Mutating an antibody Fv against a PaaI family thioesterase

Target, a PaaI family thioesterase from Ferrovibrio sp.: MDGLSFLRHLLDSGTTPPGIGHTLDFSLQAVDAGSVTLTARPSKAHYNPLGTVHGGYAATVLDGAMALALHSTLPAGQGYTTTALTIHYTRPMTAESAPLRAIGKLVQRGGRAASATAELFDAEGRLCAHGSSALMIFDIPAAKA

Starting Fv (heavy chain H: and light chain L:, each numbered sequentially): VH: EVQLVESGGGLIQPGGSLRLSCAASGLSIYTNAMHWVRQAPGKGLEWVSVLLKSGKTKYADSVKGRFTISRNNSKNTLYLQMNSLRAEDTAIYYCARNQQQGGLSWGQGTLVTVSS VL: DIQMTQSPSSVSASVGDRVTITCRASQGIYWELAWYQQKPGKAPQLLIYAADFLESGVPPRFSGSGSGTDFTLTITSLQPEDFASYYCQQLGYSPRLTFGGGTKVEIK

The two are predicted to dock like this:
Amino acid sequence: MDGLSFLRHLLDSGTTPPGIGHTLDFSLQAVDAGSVTLTARPSKAHYNPLGTVHGGYAATVLDGAMALALHSTLPAGQGYTTTALTIHYTRPMTAESAPLRAIGKLVQRGGRAASATAELFDAEGRLCAHGSSALMIFDIPAAKA
Amino acid sequence: EVQLVESGGGLIQPGGSLRLSCAASGLSIYTNAMHWVRQAPGKGLEWVSVLLKSGKTKYADSVKGRFTISRNNSKNTLYLQMNSLRAEDTAIYYCARNQQQGGLSWGQGTLVTVSS
Amino acid sequence: DIQMTQSPSSVSASVGDRVTITCRASQGIYWELAWYQQKPGKAPQLLIYAADFLESGVPPRFSGSGSGTDFTLTITSLQPEDFASYYCQQLGYSPRLTFGGGTKVEIK
Repeated sequence: MDGLSFLRHLLDSGTTPPGIGHTLDFSLQAVDAGSVTLTARPSKAHYNPLGTVHGGYAATVLDGAMALALHSTLPAGQGYTTTALTIHYTRPMTAESAPLRAIGKLVQRGGRAASATAELFDAEGRLCAHGSSALMIFDIPAAKA
Repeated sequence: EVQLVESGGGLIQPGGSLRLSCAASGLSIYTNAMHWVRQAPGKGLEWVSVLLKSGKTKYADSVKGRFTISRNNSKNTLYLQMNSLRAEDTAIYYCARNQQQGGLSWGQGTLVTVSS
Repeated sequence: DIQMTQSPSSVSASVGDRVTITCRASQGIYWELAWYQQKPGKAPQLLIYAADFLESGVPPRFSGSGSGTDFTLTITSLQPEDFASYYCQQLGYSPRLTFGGGTKVEIK
């Protein structure tokens, strides 16, 4: 199954795989080729000791949005992994900032490498963080005979 | 609490029609895929049909063309229209909902008996 | 369609026994496998989702393992309430679901 079809199937079934999206309460909201929207609802469990949403929480959501933006353009049989992640924070967030909305966009895709950007908005539409990533693309080996 | 309650089962003659309902409470049926799954007496579980969030539907080969899954979002109710019923359609019919994290939530089931 | 081959079809066991049930998919489904328990006259109940995550309220004596095509449900110390039928089910990439044939766990 190619990446866009896979992500559209997840959206249409209303499920997300168990993992970091479940742990941090974020999920797929929309997908088109090269563009992904995630929604997120942080709680006090996701705070830093000073009482705002941890920077790592925002970084994880943005990383997910950027990786899935690439995934949505890949044919069946290709995988990917993030090789660099850069995040800039522009506004602190709390649980009252929810729902958060992360928009990831593929910037460039070559045969082996890609770059993406993402922006994170609070419920009032204010930019809270943004970032960029570099990703590597590889062929998933067929099962050995 | 999520609760799914099936109704509409009963005794019907071969060739007859029956409509099953599944009323949901504590959640919306249109936010996740909804299924019908049946279990013949003394047998295992058999998937029957799915209604996806988009409205797309799929059916098991054994019921395709005879059964129609649908929903009424304002009543928060899922339906299974069963036409041209056969003896082999005799089963308990369960309504089931995809959970966001995976797996299914089940109703209690409703018995359909197709017999002369 | 993805065929789910579940074994054994039945097992006789005593309270305190370790019980292992296996499920094999005809093609890879990654971790998209669930396990259900069904007691006589009752609806199935979810035990395990995503191969090895316990549903809320499920006792820790139940565990799941596996990925890809081969999956296992283990009960580490069988209790009287565990005598029931168990089903695996793929929920993977297809809107069509398939179930294993079931395993009846009976008192010896």

All structures and outcomes here come from computation, with no affinity measured.

1. What does H:Q101W, in CDR-H3, do to the starting design? Prediction: the modelled interaction gets stronger. H:Gln101 only grazes target Thr16, Pro18 and His22, whereas tryptophan rests against all three and Gly21. Its broad ring probably covers this patch more fully. Nearby, H:Asn98 and H:Gln99 gain hydrogen bonds to target Thr15, and H:Asn98 another to the target's Ser13 backbone. This becomes the working design.

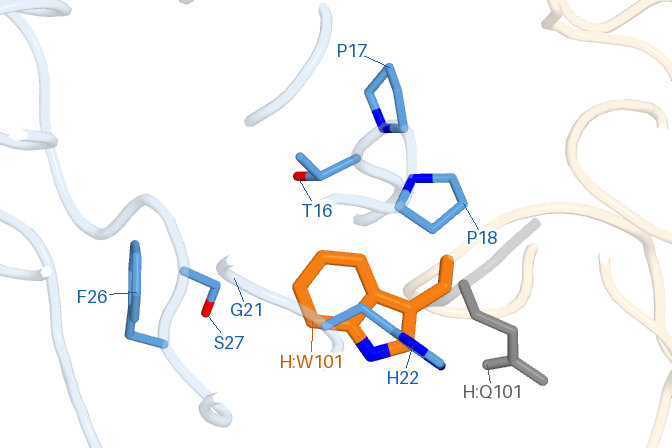
H:Q101W by target Thr16, Pro18, Gly21 and His22, with the old side chain gray, the new one orange and target residues blue. These views use one predicted model apiece and draw its polar contacts as dashes; the text follows the consensus of the predictions, so the two can differ.

2. What follows from H:Q100S, next door in CDR-H3? Prediction: affinity is predicted to decrease. Both residues form the same backbone-to-backbone hydrogen bond with target Thr16, so the contacts do not explain the difference. H:Gln100 stays.

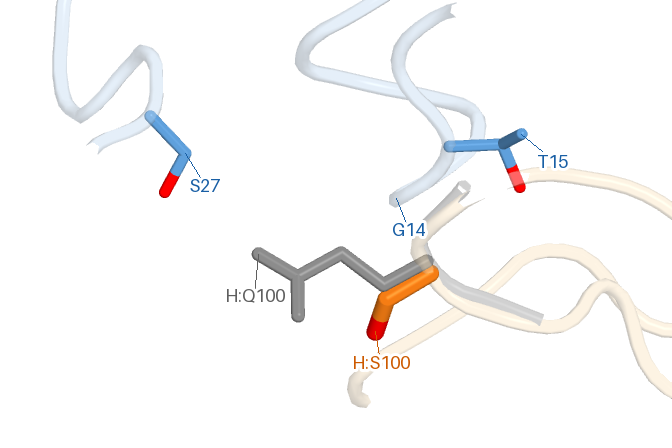
H:Q100S with target Gly14, Thr15 and Ser27.

3. How does L:S94N, in CDR-L3, fare? Prediction: predicted binding is essentially unchanged. Serine and asparagine, both small and polar, merely brush target His9, so little seems to depend on the choice. L:Ser94 is kept.

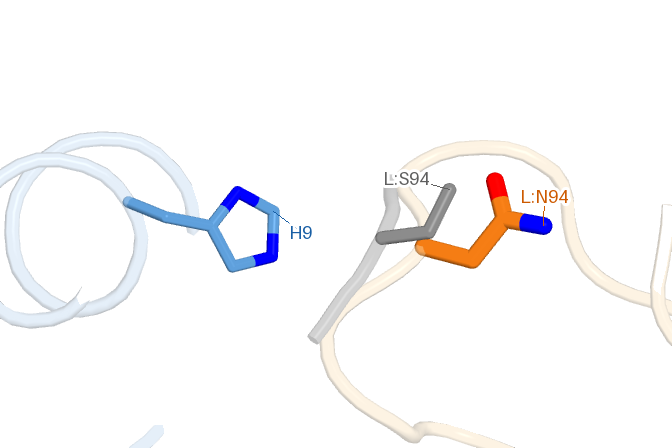
L:S94N beside target His9.

4. What happens with H:K53R in CDR-H2 and L:P95L in CDR-L3? Prediction: the pair is predicted to bind better. H:Arg53 keeps lysine's positive charge and its backbone hydrogen bonds to target Asp12, while trading a bond to the target's Leu11 backbone for close packing there. L:Leu95 lies against target His9, as proline did. Target Thr15 loses its bond to H:Asn98 but gains bonds to the H:Gln100 and H:Gly102 backbones, plus contact with L:Trp31. Neither mutation can be credited alone, and both enter the working design.

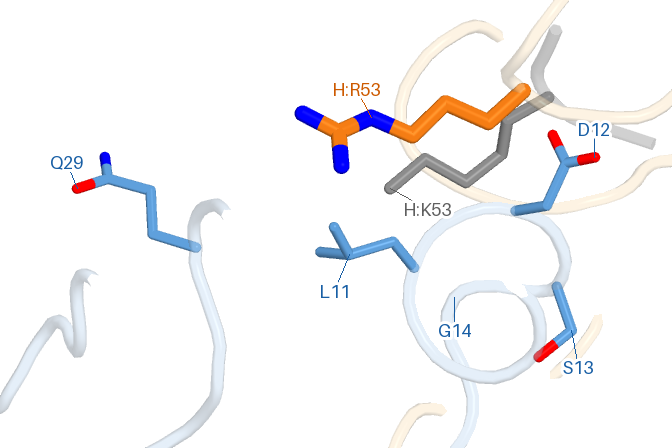
H:K53R with target Leu11, Asp12, Ser13 and Gly14.

5. What is the effect of H:N32S in CDR-H1 with L:Y93D in CDR-L3? Prediction: predicted affinity stays about level. Position H:32 gives up target Gly14 and hydrogen-bonds to the target's Ser13 backbone instead. L:Asp93 loses tyrosine's contacts with target Met1, Phe6 and His9, and the newest Thr15 contacts also disappear. A fresh bond from L:Ser94 to target His9 may compensate, though the contacts do not fully explain the tie. Neither mutation is kept.

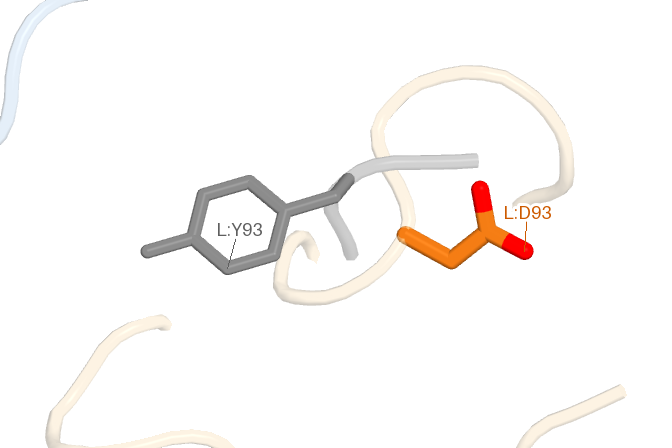
L:Y93D, with the old binder laid onto the new pose and no target residue near enough to draw.

6. How does the design respond to H:G102D in CDR-H3 with L:Y93S and L:L95P in CDR-L3? Prediction: the modelled interaction gets much weaker. H:Asp102 loses glycine's backbone bond to target Thr15, as do H:Gln99 and H:Gln100 their own, perhaps because this loop needs glycine's flexibility. L:Ser93 reaches only target Met1, and L:Pro95 hardly meets target His9. The blame cannot be apportioned, and all three are dropped.

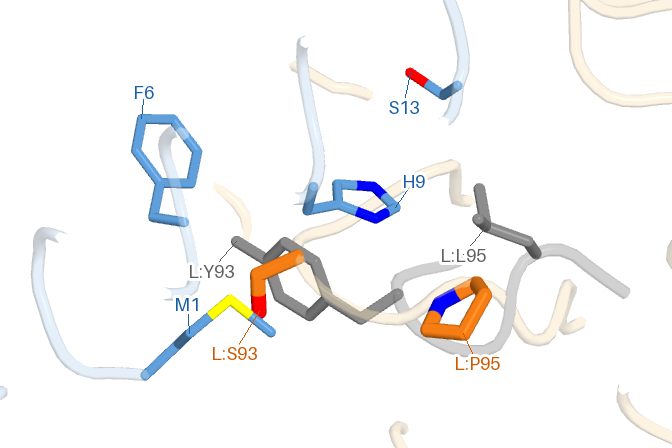
L:Y93S and L:L95P with target Met1, Phe6, His9 and Ser13.

7. What comes of framework mutation L:Y49N with L:G92N and L:Y93H in CDR-L3? Prediction: predicted affinity is far lower. L:Tyr49 lies against target Pro18 and hydrogen-bonds to target His22, and the shorter asparagine does neither. L:Asn92 loses glycine's faint contact with target His9, while L:His93 keeps only a trace of tyrosine's. Since round 5 tolerates losing L:Tyr93, the other two mutations are plausible suspects, though neither is isolated. The working design stands.

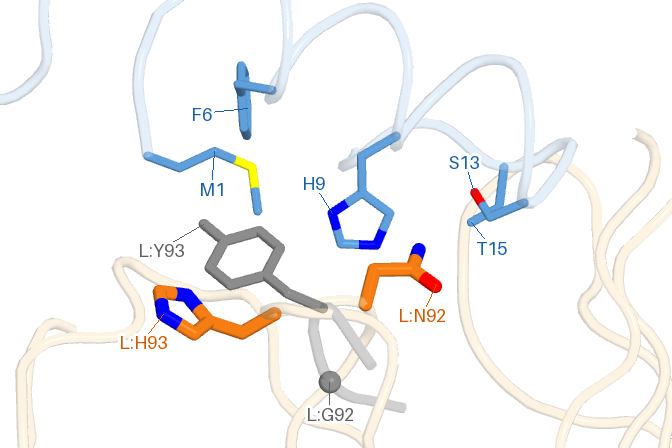
L:Y93H and L:G92N with target Met1, Phe6 and His9.

8. Where do H:I29V in CDR-H1, H:W101R in CDR-H3 and L:L95G in CDR-L3 lead? Prediction: predicted binding is reduced. Position H:29 lies outside the interface either way. Of tryptophan's four target partners, H:Arg101 keeps only His22, consistent with round 1's preference for a broad ring. L:Gly95 has no side chain to reach target His9, although L:Glu32 now bonds to it. Two backbone bonds to target Thr15 also vanish. None of the three is retained.

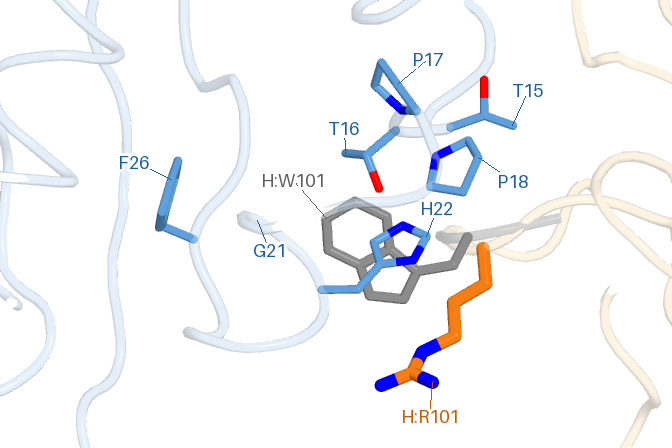
H:W101R with target Thr16, Pro18, Gly21 and His22.

9. What does L:Y93F do in CDR-L3? Prediction: the modelled interaction is about as strong as before. Phenylalanine still covers target Met1, Phe6 and His9, although the binder's backbone bond to His9 is lost. The tyrosine hydroxyl appears dispensable here. L:Tyr93 remains.

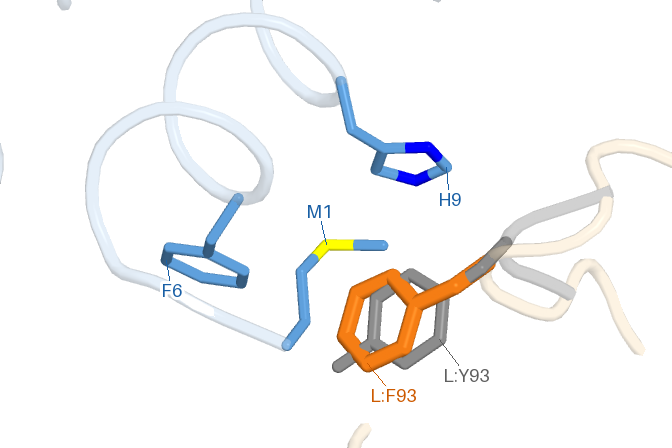
L:Y93F with target Met1, Phe6 and His9.

10. What results from H:L52A and H:T57I in CDR-H2 with L:L95M in CDR-L3? Prediction: predicted affinity increases. H:Ala52 retains little of leucine's contact with target Asp12, position H:57 stays clear of the target, and the flexible L:Met95 settles against target Ser13 rather than His9. H:Ala33 loses its backbone bond to that serine. Less greasy bulk beside a charged aspartate might help, but the contacts offer no clear explanation. All three join the working design.

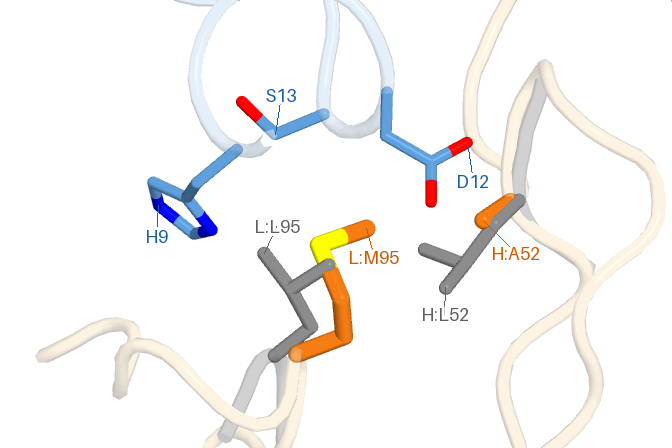
L:L95M and H:L52A with target His9, Asp12 and Ser13.

11. How do H:S54F in CDR-H2 and L:L91E in CDR-L3 compare with the working design? Prediction: this variant is predicted to bind much worse. H:Ser54 hydrogen-bonds to target Asp12 through both backbone and hydroxyl. Phenylalanine leans on target Leu11 and Asp12 but makes neither bond, probably a poor exchange beside a carboxylate. L:Glu91 loses leucine's light contacts with target His9, Ser13 and Thr15, and further backbone bonds to Asp12 and Thr15 go. Both mutations are discarded.

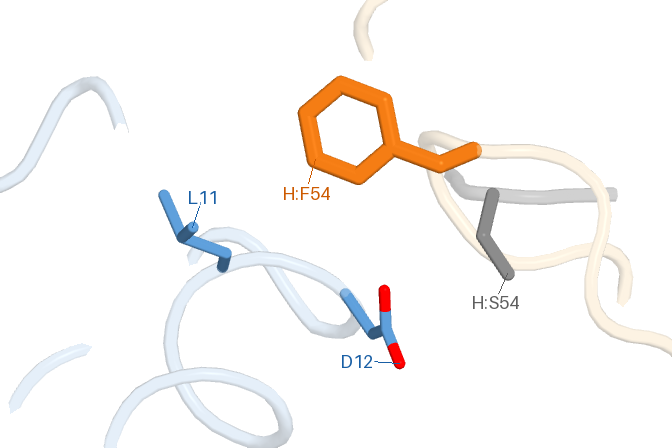
H:S54F with target Leu11 and Asp12.

12. What if H:R53Y in CDR-H2 accompanies H:W101H in CDR-H3? Prediction: predicted binding is sharply reduced. The complex cannot be modelled reliably, so the new contacts are unknown. In the working design, H:Arg53 bonds to target Asp12 and, by now, the Leu11 backbone, while H:Trp101 covers the target's Pro18 patch. Removing the charge from one and shrinking the ring of the other may loosen two anchors at once. Neither mutation goes forward.

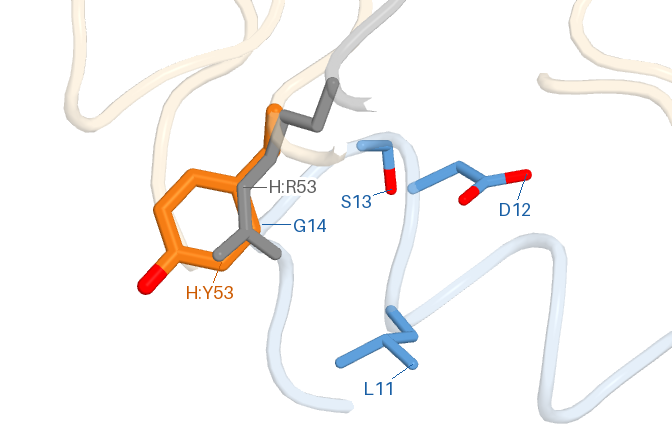
H:R53Y with target Leu11, Asp12, Ser13 and Gly14.

13. What is the outcome of H:R53M in CDR-H2, H:N98Y in CDR-H3 and framework mutation L:Y49R? Prediction: predicted affinity decreases steeply. H:Met53 contacts target Asp12 and Gly14 but keeps only one of arginine's hydrogen bonds. H:Tyr98 trades a bond to the target's Ser13 backbone for contact with Thr15. L:Arg49 loses both target Pro18 and His22. Each mutation removes hydrogen bonding, so any could contribute. The working design is unaltered.

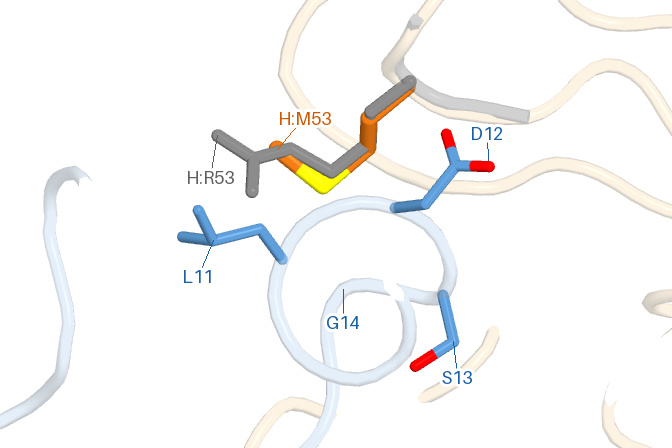
H:R53M with target Leu11, Asp12 and Gly14.

14. What about H:G102S in CDR-H3, L:F53E in CDR-L2 and L:L91R in CDR-L3? Prediction: the modelled interaction becomes far weaker. As in round 6, a variant lacking H:Gly102 loses three backbone bonds to target Thr15. L:Glu53 scarcely reaches target Pro18 and misses His22, both of which phenylalanine's ring covers. New bonds from L:Arg91 to target His9 and from CDR-H1 to target Ser13 and Gly14 apparently cannot compensate. All three are set aside.

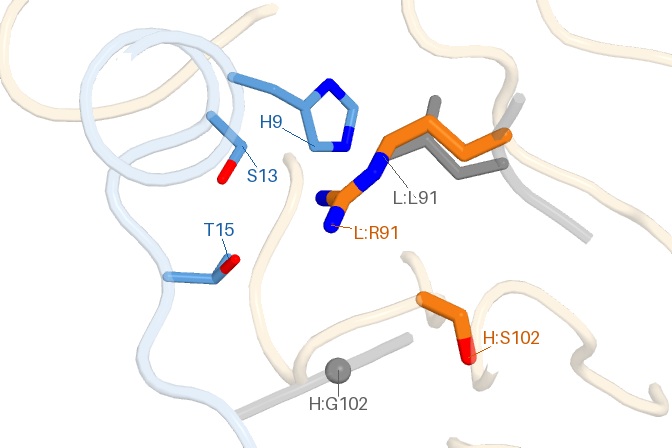
L:L91R and H:G102S with target His9, Ser13 and Thr15.

The best design is that of round 10, carrying H:L52A, H:K53R, H:T57I, H:Q101W and L:P95M. Its interface is modelled with confidence, and its predicted affinity is far higher than the starting design's.

Final Fv: VH: EVQLVESGGGLIQPGGSLRLSCAASGLSIYTNAMHWVRQAPGKGLEWVSVLARSGKIKYADSVKGRFTISRNNSKNTLYLQMNSLRAEDTAIYYCARNQQWGGLSWGQGTLVTVSS VL: DIQMTQSPSSVSASVGDRVTITCRASQGIYWELAWYQQKPGKAPQLLIYAADFLESGVPPRFSGSGSGTDFTLTITSLQPEDFASYYCQQLGYSMRLTFGGGTKVEIK

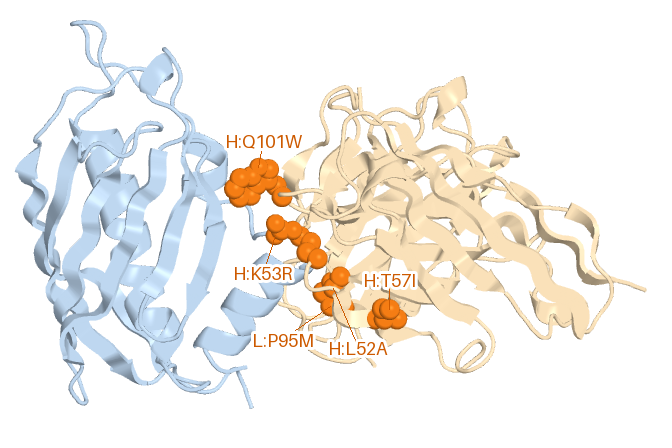
The final complex, with the target pale blue, the binder pale orange and side chains that differ from the start as orange spheres.

The predictions favor aromatic cover around target Pro18 and His22. The clearest case is H:Trp101, the only gain traced to a single mutation, joined by L:Trp31, L:Tyr49 and L:Phe53. They also favor a CDR-H3 whose backbone bonds to target Thr15 and Thr16, with glycine at H:102 and glutamine at H:100, which in the final model also bonds to target Ser27. Target Asp12 appears to want polar partners, here H:Arg53 and H:Ser54. The target's Met1, Phe6 and His9 patch seems more forgiving, accepting either tyrosine or phenylalanine at L:93.

The predictions argue against serine at H:100. More tentatively, because these mutations come in combinations, they disfavor smaller or charged replacements for the aromatics around target Pro18, a side chain at H:102, a charge at L:91, and hydrophobic replacements for the hydrogen-bonding residues beside target Asp12.